# Recognition of a helix and loop on an antibiotic biosynthesis monooxygenase

The surface covered by this antibody Fv belongs to an antibiotic biosynthesis monooxygenase from Bacteroidota. It runs along a helix rich in charged side chains, through a short loop and into another helix, with a strand at its edge. All structures here are computed, and every change in binding reflects how a prediction rates the interface, not a measurement.

Target: MQVVLIDRFVVPAAAKAEFLERANINRDFIKHLPGFVEDNAYEEAGETDSRIVTVAVWADEDAFKKARIAVTEEYKRQNFDVAELIKRLHIQMERGIYKRLER

Starting Fv: VH: QVQLLESGAELARPGASVKLSCKASGYDFAEDWIQWVRQRPGQGLEWIGAIFPGRGNTRYSQKFKGKATLTADTSSSTASMQLSSLASEDSAVYYCARDEYGLGYWGQGTSVTVSS VL: DIQMTQSPSSLSASLGGKVTITCKANQDIFEELAWYQHKPGKGPRLLIYYADNLQSGISSRFSGSGSGRDYSFSISNLEPEDAATYYCLQDFSNRYTFGGGTKLEIK

Co-folded model of the target and the binder:
């Protein structure tokens, strides 16, 4: 059964360019991981901030768990600190993990 | 098999410096972070810092900035930590660990004793 | 830096029993948390990584769970060799933080 990771961000307008550059590095990385199905990103732009949602679909729970770990290890290799980015840019982040509802 | 072999016990005077080493084998030393951790007598584990040997990137706990200096030599597969301006509070067991899906491989620990 | 509050600081339990240890972070760490066993005279030993993944070679009597800020670690069917100090470690930030530790005594 597919697993869907949905991340929701509130990104200050001044931080948007740096946020998207970083997010796109990660989105390019996950496309090569086993069990990757698809990835989409959506924006609701505002004057002072943007609400951005990323949706990543994985073939099953095992693929999803392995992908989370692989992303963490890749961030370490890149010397990238997610906690630092969120704090410095005043980003709000929420993560949800979903399963596809069948009709 | 992965091994991390740490240097031998150190006895130092206050104000001195020591250099601890951690020799890695059984994996690609340049491609994984080495984490450094200490335990003072009767205390919990404390994270000191980390180094990525292939590129030399370092991170330090705020507490250990200026105290610890991390280096790595990929030709000898050896990570090193220099502890400077030693004080009695620096008496502890110091560990290195390979960071690959958690800290799964640890050195045996190096005891540092600082006494006048 | 991210603060980890580990509870309890010590506990005693009987052979064959079960114990649970908790760690609470002062912010979301998105399951980037590991559990370690430490015995005197030895280097620490990784038990659980990424909150709920059992390390290779570690007994399935050890388990982890949690999300957000709240994480738990359990040992079932306690054996004498389980007497040790246990630590959580967050690695969400590149500046790692240990919990204060839990000393487990088997009576």
């Amino acid at each position: 059964m597919q697993v869907v990771l949905i991340d929701r961000f509130v990104v200050p307008a001044a931080a948007k360019a740096e946020f998207l550059e970083r997010a796109n590095i990660n989105r390019d990385f996950i496309k090569h991981l086993p069990g990757f199905v698809e990835d989409n990103a959506y924006e609701e732009a505002g004057e002072t901030d943007s609400r951005i949602v990323t949706v990543a679909v994985w073939a099953d729970e095992d693929a999803f768990k392995k992908a989370r770990i692989a992303v963490t290890e890749e961030y370490k290799r890149q010397n990238f600190d997610v906690a630092e980015l969120i704090k410095r840019l005043h980003i709000q982040m929420e993560r949800g993990i979903y399963k596809r509802l069948e009709r | 098999q992965v091994q991390l072999l740490e240097s031998g016990a150190e006895l130092a005077r206050p104000g001195a410096s020591v250099k601890l080493s951690c020799k890695a084998s059984g994996y690609d030393f340049a491609e994984d972070w080495i984490q450094w951790v200490r335990q003072r007598p009767g205390q919990g584990l404390e994270w000191i810092g980390a180094i990525f040997p292939g590129r030399g990137n370092t991170r330090y706990s705020q507490k250990f900035k200026g105290k610890a200096t991390l280096t790595a030599d990929t030709s000898s597969s050896t990570a090193s930590m220099q502890l400077s301006s030693l004080a009695s509070e620096d008496s502890a067991v110091y560990y290195c660990a390979r960071d690959e899906y958690g800290l799964g491989y640890w050195g045996q620990g190096t005891s540092v004793t600082v006494s006048s | 830096d991210i603060q980890m509050t580990q509870s309890p600081s010590s506990l005693s339990a009987s052979l064959g029993g079960k114990v649970t240890i908790t760690c609470k972070a002062n912010q979301d760490i998105f399951e980037e948390l590991a559990w370690y066993q430490h015995k005197p005279g030895k280097g620490p030993r990784l038990l659980i990584y990424y909150a709920d993944n059992l390390q290779s070679g570690i007994s399935s009597r050890f388990s982890g769970s949690g999300s957000g800020r709240d994480y738990s670690f359990s040992i079932s069917n306690l054996e004498p060799e389980d007497a040790a100090t246990y630590y959580c470690l967050q690695d969400f930030s590149n500046r790692y933080t240990f919990g204060g530790g839990t000393k487990l005594e088997i009576k």

Antibody residues are marked HC (heavy chain) or LC (light chain) and numbered sequentially along each chain; unmarked residues belong to the target. The main helix presents K65, R68, I69, T72, E73, K76 and R77, and the loop N79, F80 and D81. V82 and A83 follow, while M93 and R95 lie on the strand.

## 1. HC N57H/R59K and LC S93T

In CDR-H2, HC N57 rests against N79 and HC R59 hydrogen-bonds to it. LC S93, in CDR-L3, grazes D81 and A83. The mutant underperforms the starting design in silico.

HC H57 takes over the bond to N79, HC K59 keeps only a faint contact, and LC T93 has no steady partner. Elsewhere, LC F30 leaves M93 and R95, and LC E32 loses its bond to T72, which may outweigh the gains.

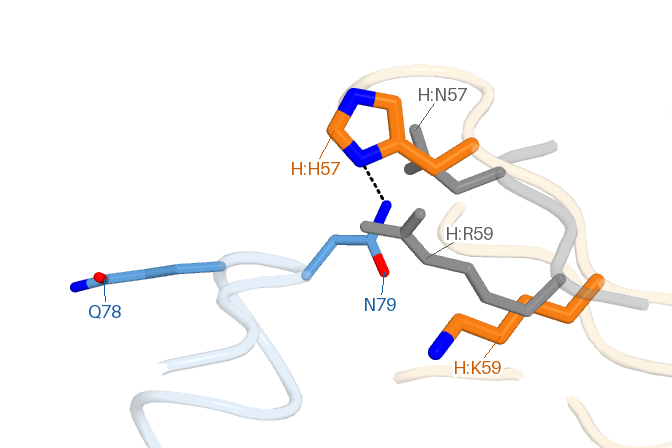
HC N57H/R59K beside Q78 and N79, with old side chains gray, new ones orange and target residues blue. In every panel, a dashed line is a polar contact in that particular model; the text counts only contacts that most of the models share.

## 2. LC E31Y/Y50V/Y96D

LC E31 (CDR-L1) forms a salt bridge with R68, LC Y50 (CDR-L2) lies against R68 and I69, and LC Y96 (CDR-L3) brushes K76. Together, the mutations are expected to reduce affinity.

The pose shifts: LC Y31 meets R95 and I97, LC V50 retains only R68, and LC D96 finds no partner. HC W33 and HC R55 lose their bonds to the target backbone, and HC R59 approaches the likewise positive K76. The displacement probably costs more than the new packing repays.

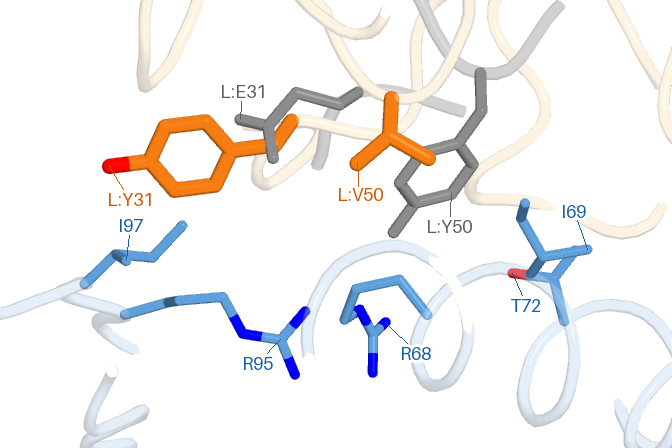
LC E31Y/Y50V with R68, I69, T72, R95 and I97.

## 3. HC F52Y/R55Y/Y101T

HC F52 skims R77, whose backbone accepts a hydrogen bond from HC R55. In CDR-H3, HC Y101 covers I69 and E73 and bonds to E73 through its own backbone. This set is predicted to diminish binding sharply.

The model cannot place the mutant reliably, so no contacts are available to explain the loss.

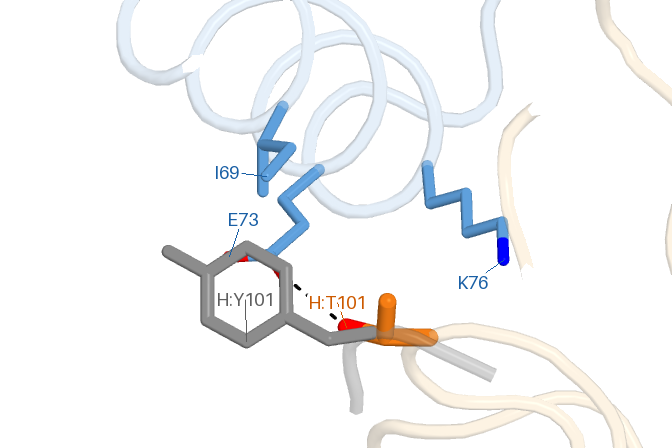
HC Y101T with I69, E73 and K76.

## 4. LC N94D

LC N94, in CDR-L3, sits against D81 and makes a backbone hydrogen bond to it. The mutation is expected to hurt badly.

Both contacts survive, but two carboxylates now lie close together. Since aspartate and asparagine have nearly the same shape, charge repulsion is the likely cause.

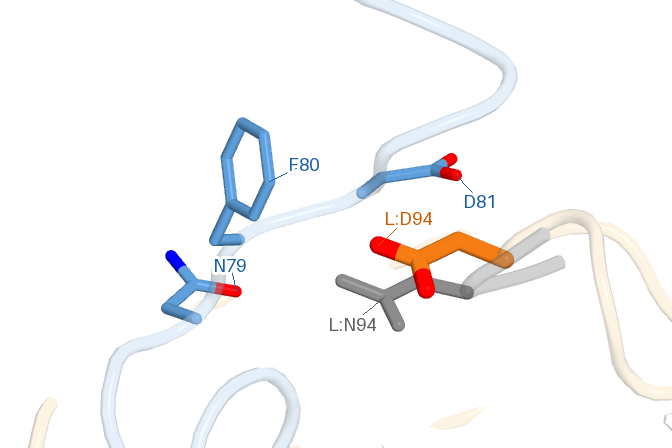
LC N94D with N79, F80 and D81.

## 5. HC G102S

HC G102, in CDR-H3, lies just within reach of E73 and K76. The serine mutant outperforms the starting design in silico and becomes the best design so far.

HC S102 has no lasting target contact. However, K76 gains hydrogen bonds from LC Y96 and the HC Y101 backbone, and LC Y49 meets I69, while LC E32 releases T72 and LC Y50 releases I69. Serine is less flexible than glycine and may help indirectly by shaping the loop.

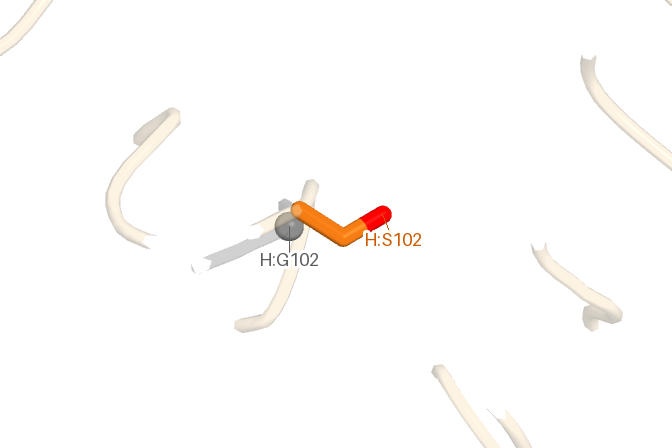
HC G102S, with no target residue near enough to draw.

## 6. HC N57Y/R59K/E100K

HC N57 and HC R59 flank N79, while HC E100, in CDR-H3, sits near the similarly charged E73. The combination is predicted to boost binding and is carried forward.

HC Y57 lays its ring against N79, HC K59 grazes that residue, and HC K100 lightly touches E73. The recently gained bonds to K76 disappear. Relief of repulsion and a broader packing surface are plausible benefits, though neither is isolated. HC R59K also appeared in mutant 1, with the opposite outcome.

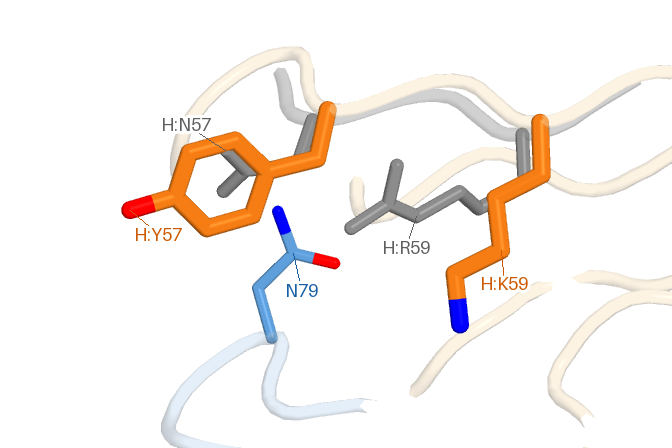
HC N57Y/R59K beside N79.

## 7. HC D99Y/K100F and LC D91S

HC D99, in CDR-H3, packs against K76 and forms a salt bridge with it. HC K100 and LC D91 have only marginal contact with E73 and K76, respectively. Against the best design so far, this mutant is predicted to be very harmful.

HC Y99 contacts E73 and K76, bonding to the former, and HC F100 engages nothing. K76 gains a backbone bond with LC S91 and a salt bridge with LC E32, but loses the packing of HC W33. These substitutes apparently cannot match the original aspartate and tryptophan around the lysine.

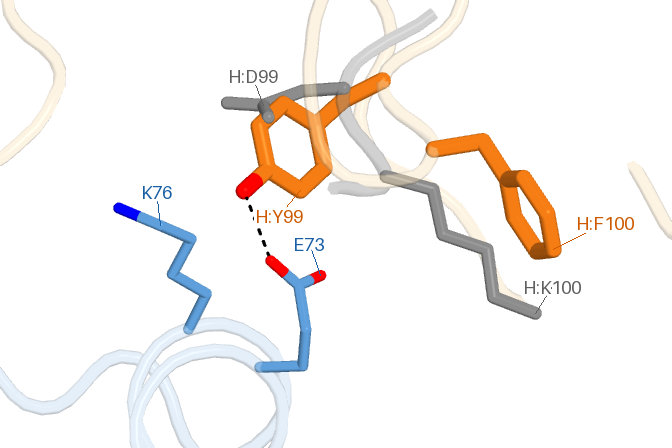
HC D99Y/K100F with E73 and K76.

## 8. LC Y49N/Y50W/S93L

The framework residue LC Y49 brushes I69. LC Y50 now lies on I69 and T72 and bonds to E73, while LC S93 grazes D81 and A83. The mutations are expected to reduce affinity greatly.

LC W50 spans R68, I69 and T72 without the E73 bond; LC N49 and LC L93 contribute little contact. LC F30 loses M93 and R95, and LC F92 loses V82, suggesting that the bulkier replacements unsettle the light chain's fit.

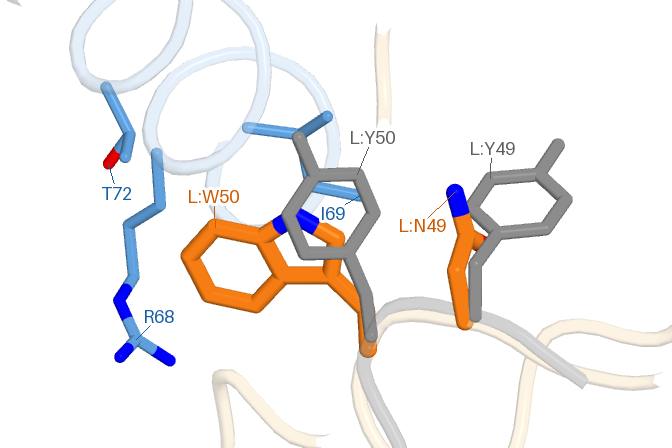
LC Y49N/Y50W with R68, I69 and T72, the old binder overlaid on the new pose.

## 9. HC Y101E/G104S and LC E32L

HC Y101 contacts I69 and E73, HC G104 has no target partner, and LC E32 hydrogen-bonds to T72. The set is predicted to be harmless but no improvement, and is not kept.

HC E101 preserves both the packing and the backbone bond to E73, so the ring seems dispensable here. HC S104 stays out of contact. LC L32 only skims T72, a loss perhaps offset by a new bond from LC Y50 to K76.

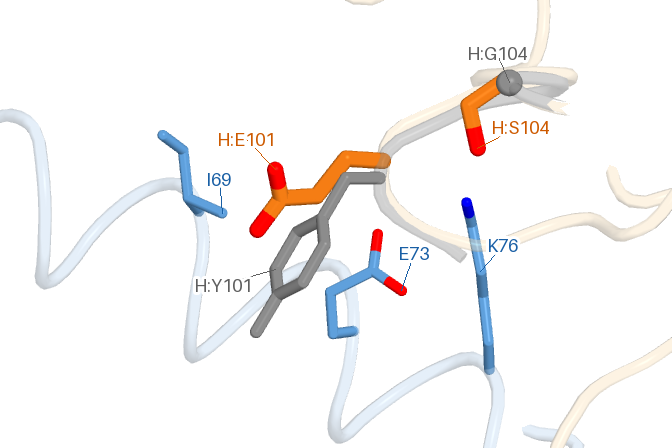
HC Y101E/G104S with I69, E73 and K76.

## 10. HC A30T and LC L33V/N94L

HC A30 (CDR-H1) and LC L33 (CDR-L1) make no regular target contact, whereas LC N94 still meets D81. This mutant is expected to enhance affinity and becomes the best design so far.

LC L94 keeps the backbone bond to D81 and fits against K76, N79, F80 and D81. LC S93 gains a bond to D81, and LC Y96 one to K76. Leucine plausibly fills this nook without the repulsion that aspartate brought. HC T30 and LC V33 remain out of contact, though they may contribute indirectly.

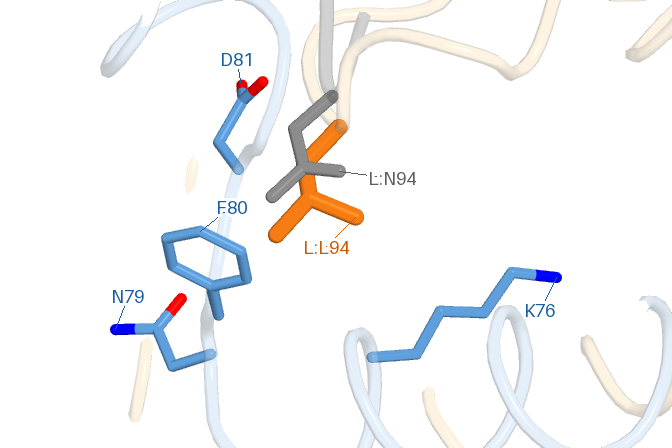
LC N94L among K76, N79, F80 and D81.

## 11. LC N53D

LC N53, in CDR-L2, lightly touches I69. Aspartate leaves predicted binding about level and is not adopted.

LC D53 forms salt bridges with K65 and R68, but LC E31 loses its own to R68 and LC E32 stops packing against T72. The added acid seems to exchange one set of contacts for another.

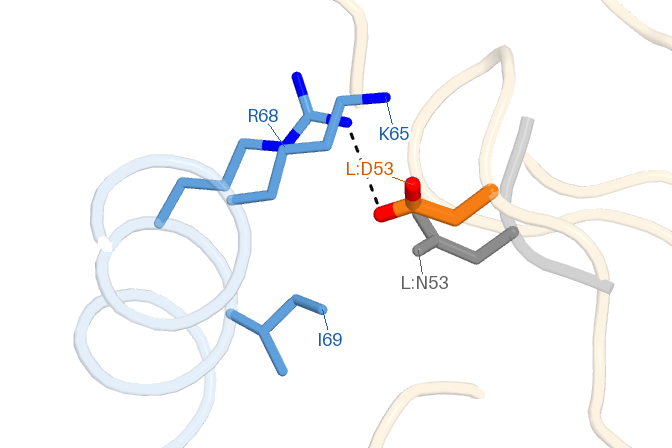
LC N53D with K65, R68 and I69.

## 12. LC Y50N/D52T/S93R

LC Y50 covers R68 and I69, LC D52 pairs with K65, and LC S93 bonds to D81. In silico, the mutant underperforms by a wide margin.

No dependable pose emerges. Removing an aromatic contact and a salt bridge together could be responsible, but that remains conjecture.

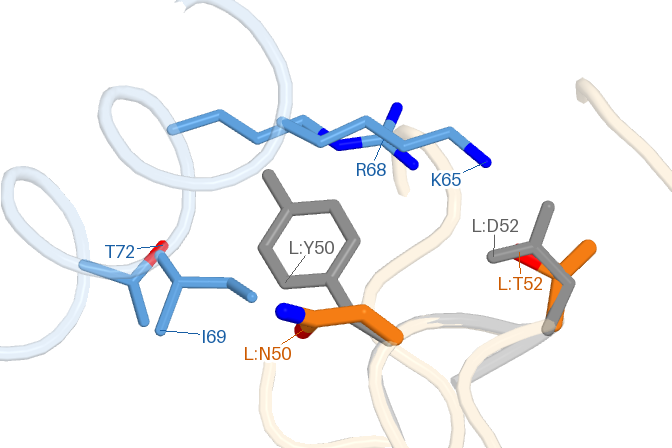
LC Y50N/D52T with K65, R68, I69 and T72, the mutant overlaid on the earlier design's pose.

## 13. HC F52M/D99N and LC D52G

HC F52 rests on R77, while HC D99 and LC D52 form salt bridges with K76 and K65. Replacing them is expected to hurt.

HC M52 maintains the R77 contact, but HC N99 only grazes K76, LC G52 loses K65, and HC Y101 gives up its bond to E73. Although LC D91 now pairs with K76, the loss of the original charge pairs is the likeliest explanation.

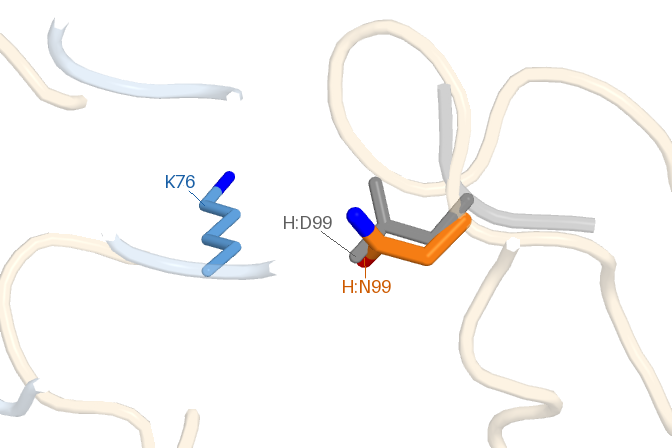
HC D99N beside K76.

## 14. LC Y96F

LC Y96 hydrogen-bonds to K76. Removing its hydroxyl is expected neither to help nor to hurt, and tyrosine stays.

LC F96 makes no steady target contact. The bond probably adds little for a lysine already paired with HC D99.

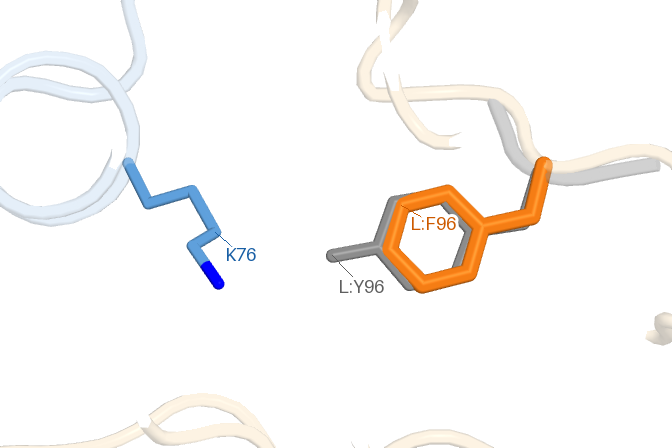
LC Y96F beside K76.

## 15. LC D91G

LC D91, in CDR-L3, pairs with K76 in the starting design but has only slight contact in the best design so far. Glycine is predicted to be harmless, without benefit, and is not kept.

LC G91 touches nothing consistently; LC L94 loses F80 and LC Y96 its bond to K76. This second acid near the lysine appears expendable.

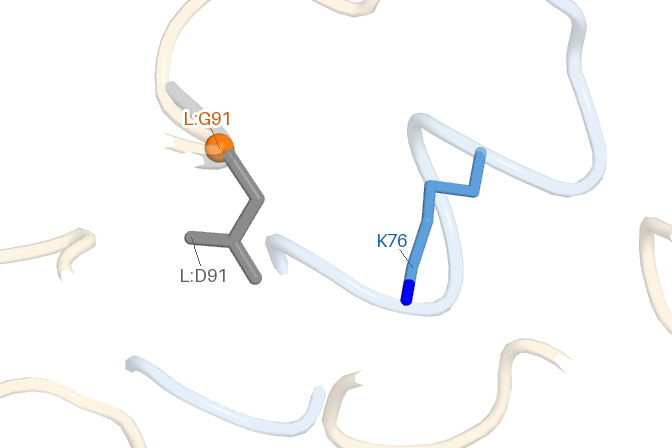
LC D91G beside K76.

## What this surface asks of a binder

The best design overall is mutant 10, carrying HC A30T/N57Y/R59K/E100K/G102S and LC L33V/N94L. It far outperforms the starting Fv in silico, with a confidently modelled interface.

Final Fv: VH: QVQLLESGAELARPGASVKLSCKASGYDFTEDWIQWVRQRPGQGLEWIGAIFPGRGYTKYSQKFKGKATLTADTSSSTASMQLSSLASEDSAVYYCARDKYSLGYWGQGTSVTVSS VL: DIQMTQSPSSLSASLGGKVTITCKANQDIFEEVAWYQHKPGKGPRLLIYYADNLQSGISSRFSGSGSGRDYSFSISNLEPEDAATYYCLQDFSLRYTFGGGTKLEIK

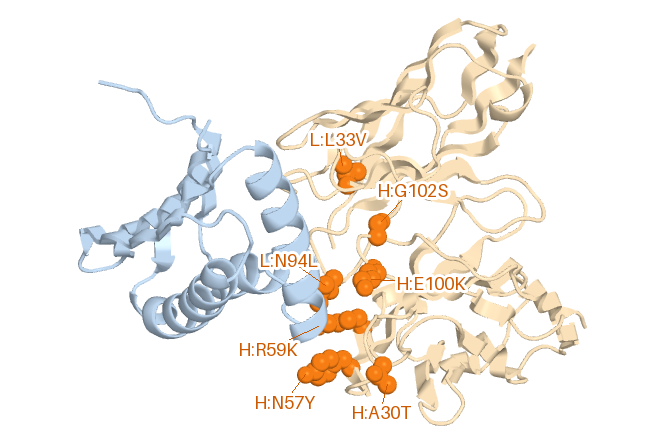
The final complex, with the target pale blue, the binder pale orange and side chains that differ from the start as orange spheres.

The predictions favor an interface centered on K76, with an acid at HC 99, the ring of HC W33 alongside and leucine at LC 94 reaching into the adjacent loop. They favor keeping LC D52 and LC E31 opposite K65 and R68, and aromatic cover from LC Y50 on R68 and I69, LC F92 on V82 and A83, and LC F30 on M93 and R95. Much of this evidence comes from combined mutations.

In the heavy chain, the predictions prefer serine to glycine at HC 102 and, as a group, tyrosine and lysine at HC 57 and HC 59 by N79 with lysine at HC 100 near E73. HC 101, LC 91 and LC 96 appear more forgiving.

The clearest thing to avoid is a negative charge at LC 94, facing D81. The predictions also disfavor combinations that remove established salt bridges or pull the light chain's aromatic residues off the target, and they offer no reward for a new salt bridge that displaces an old one.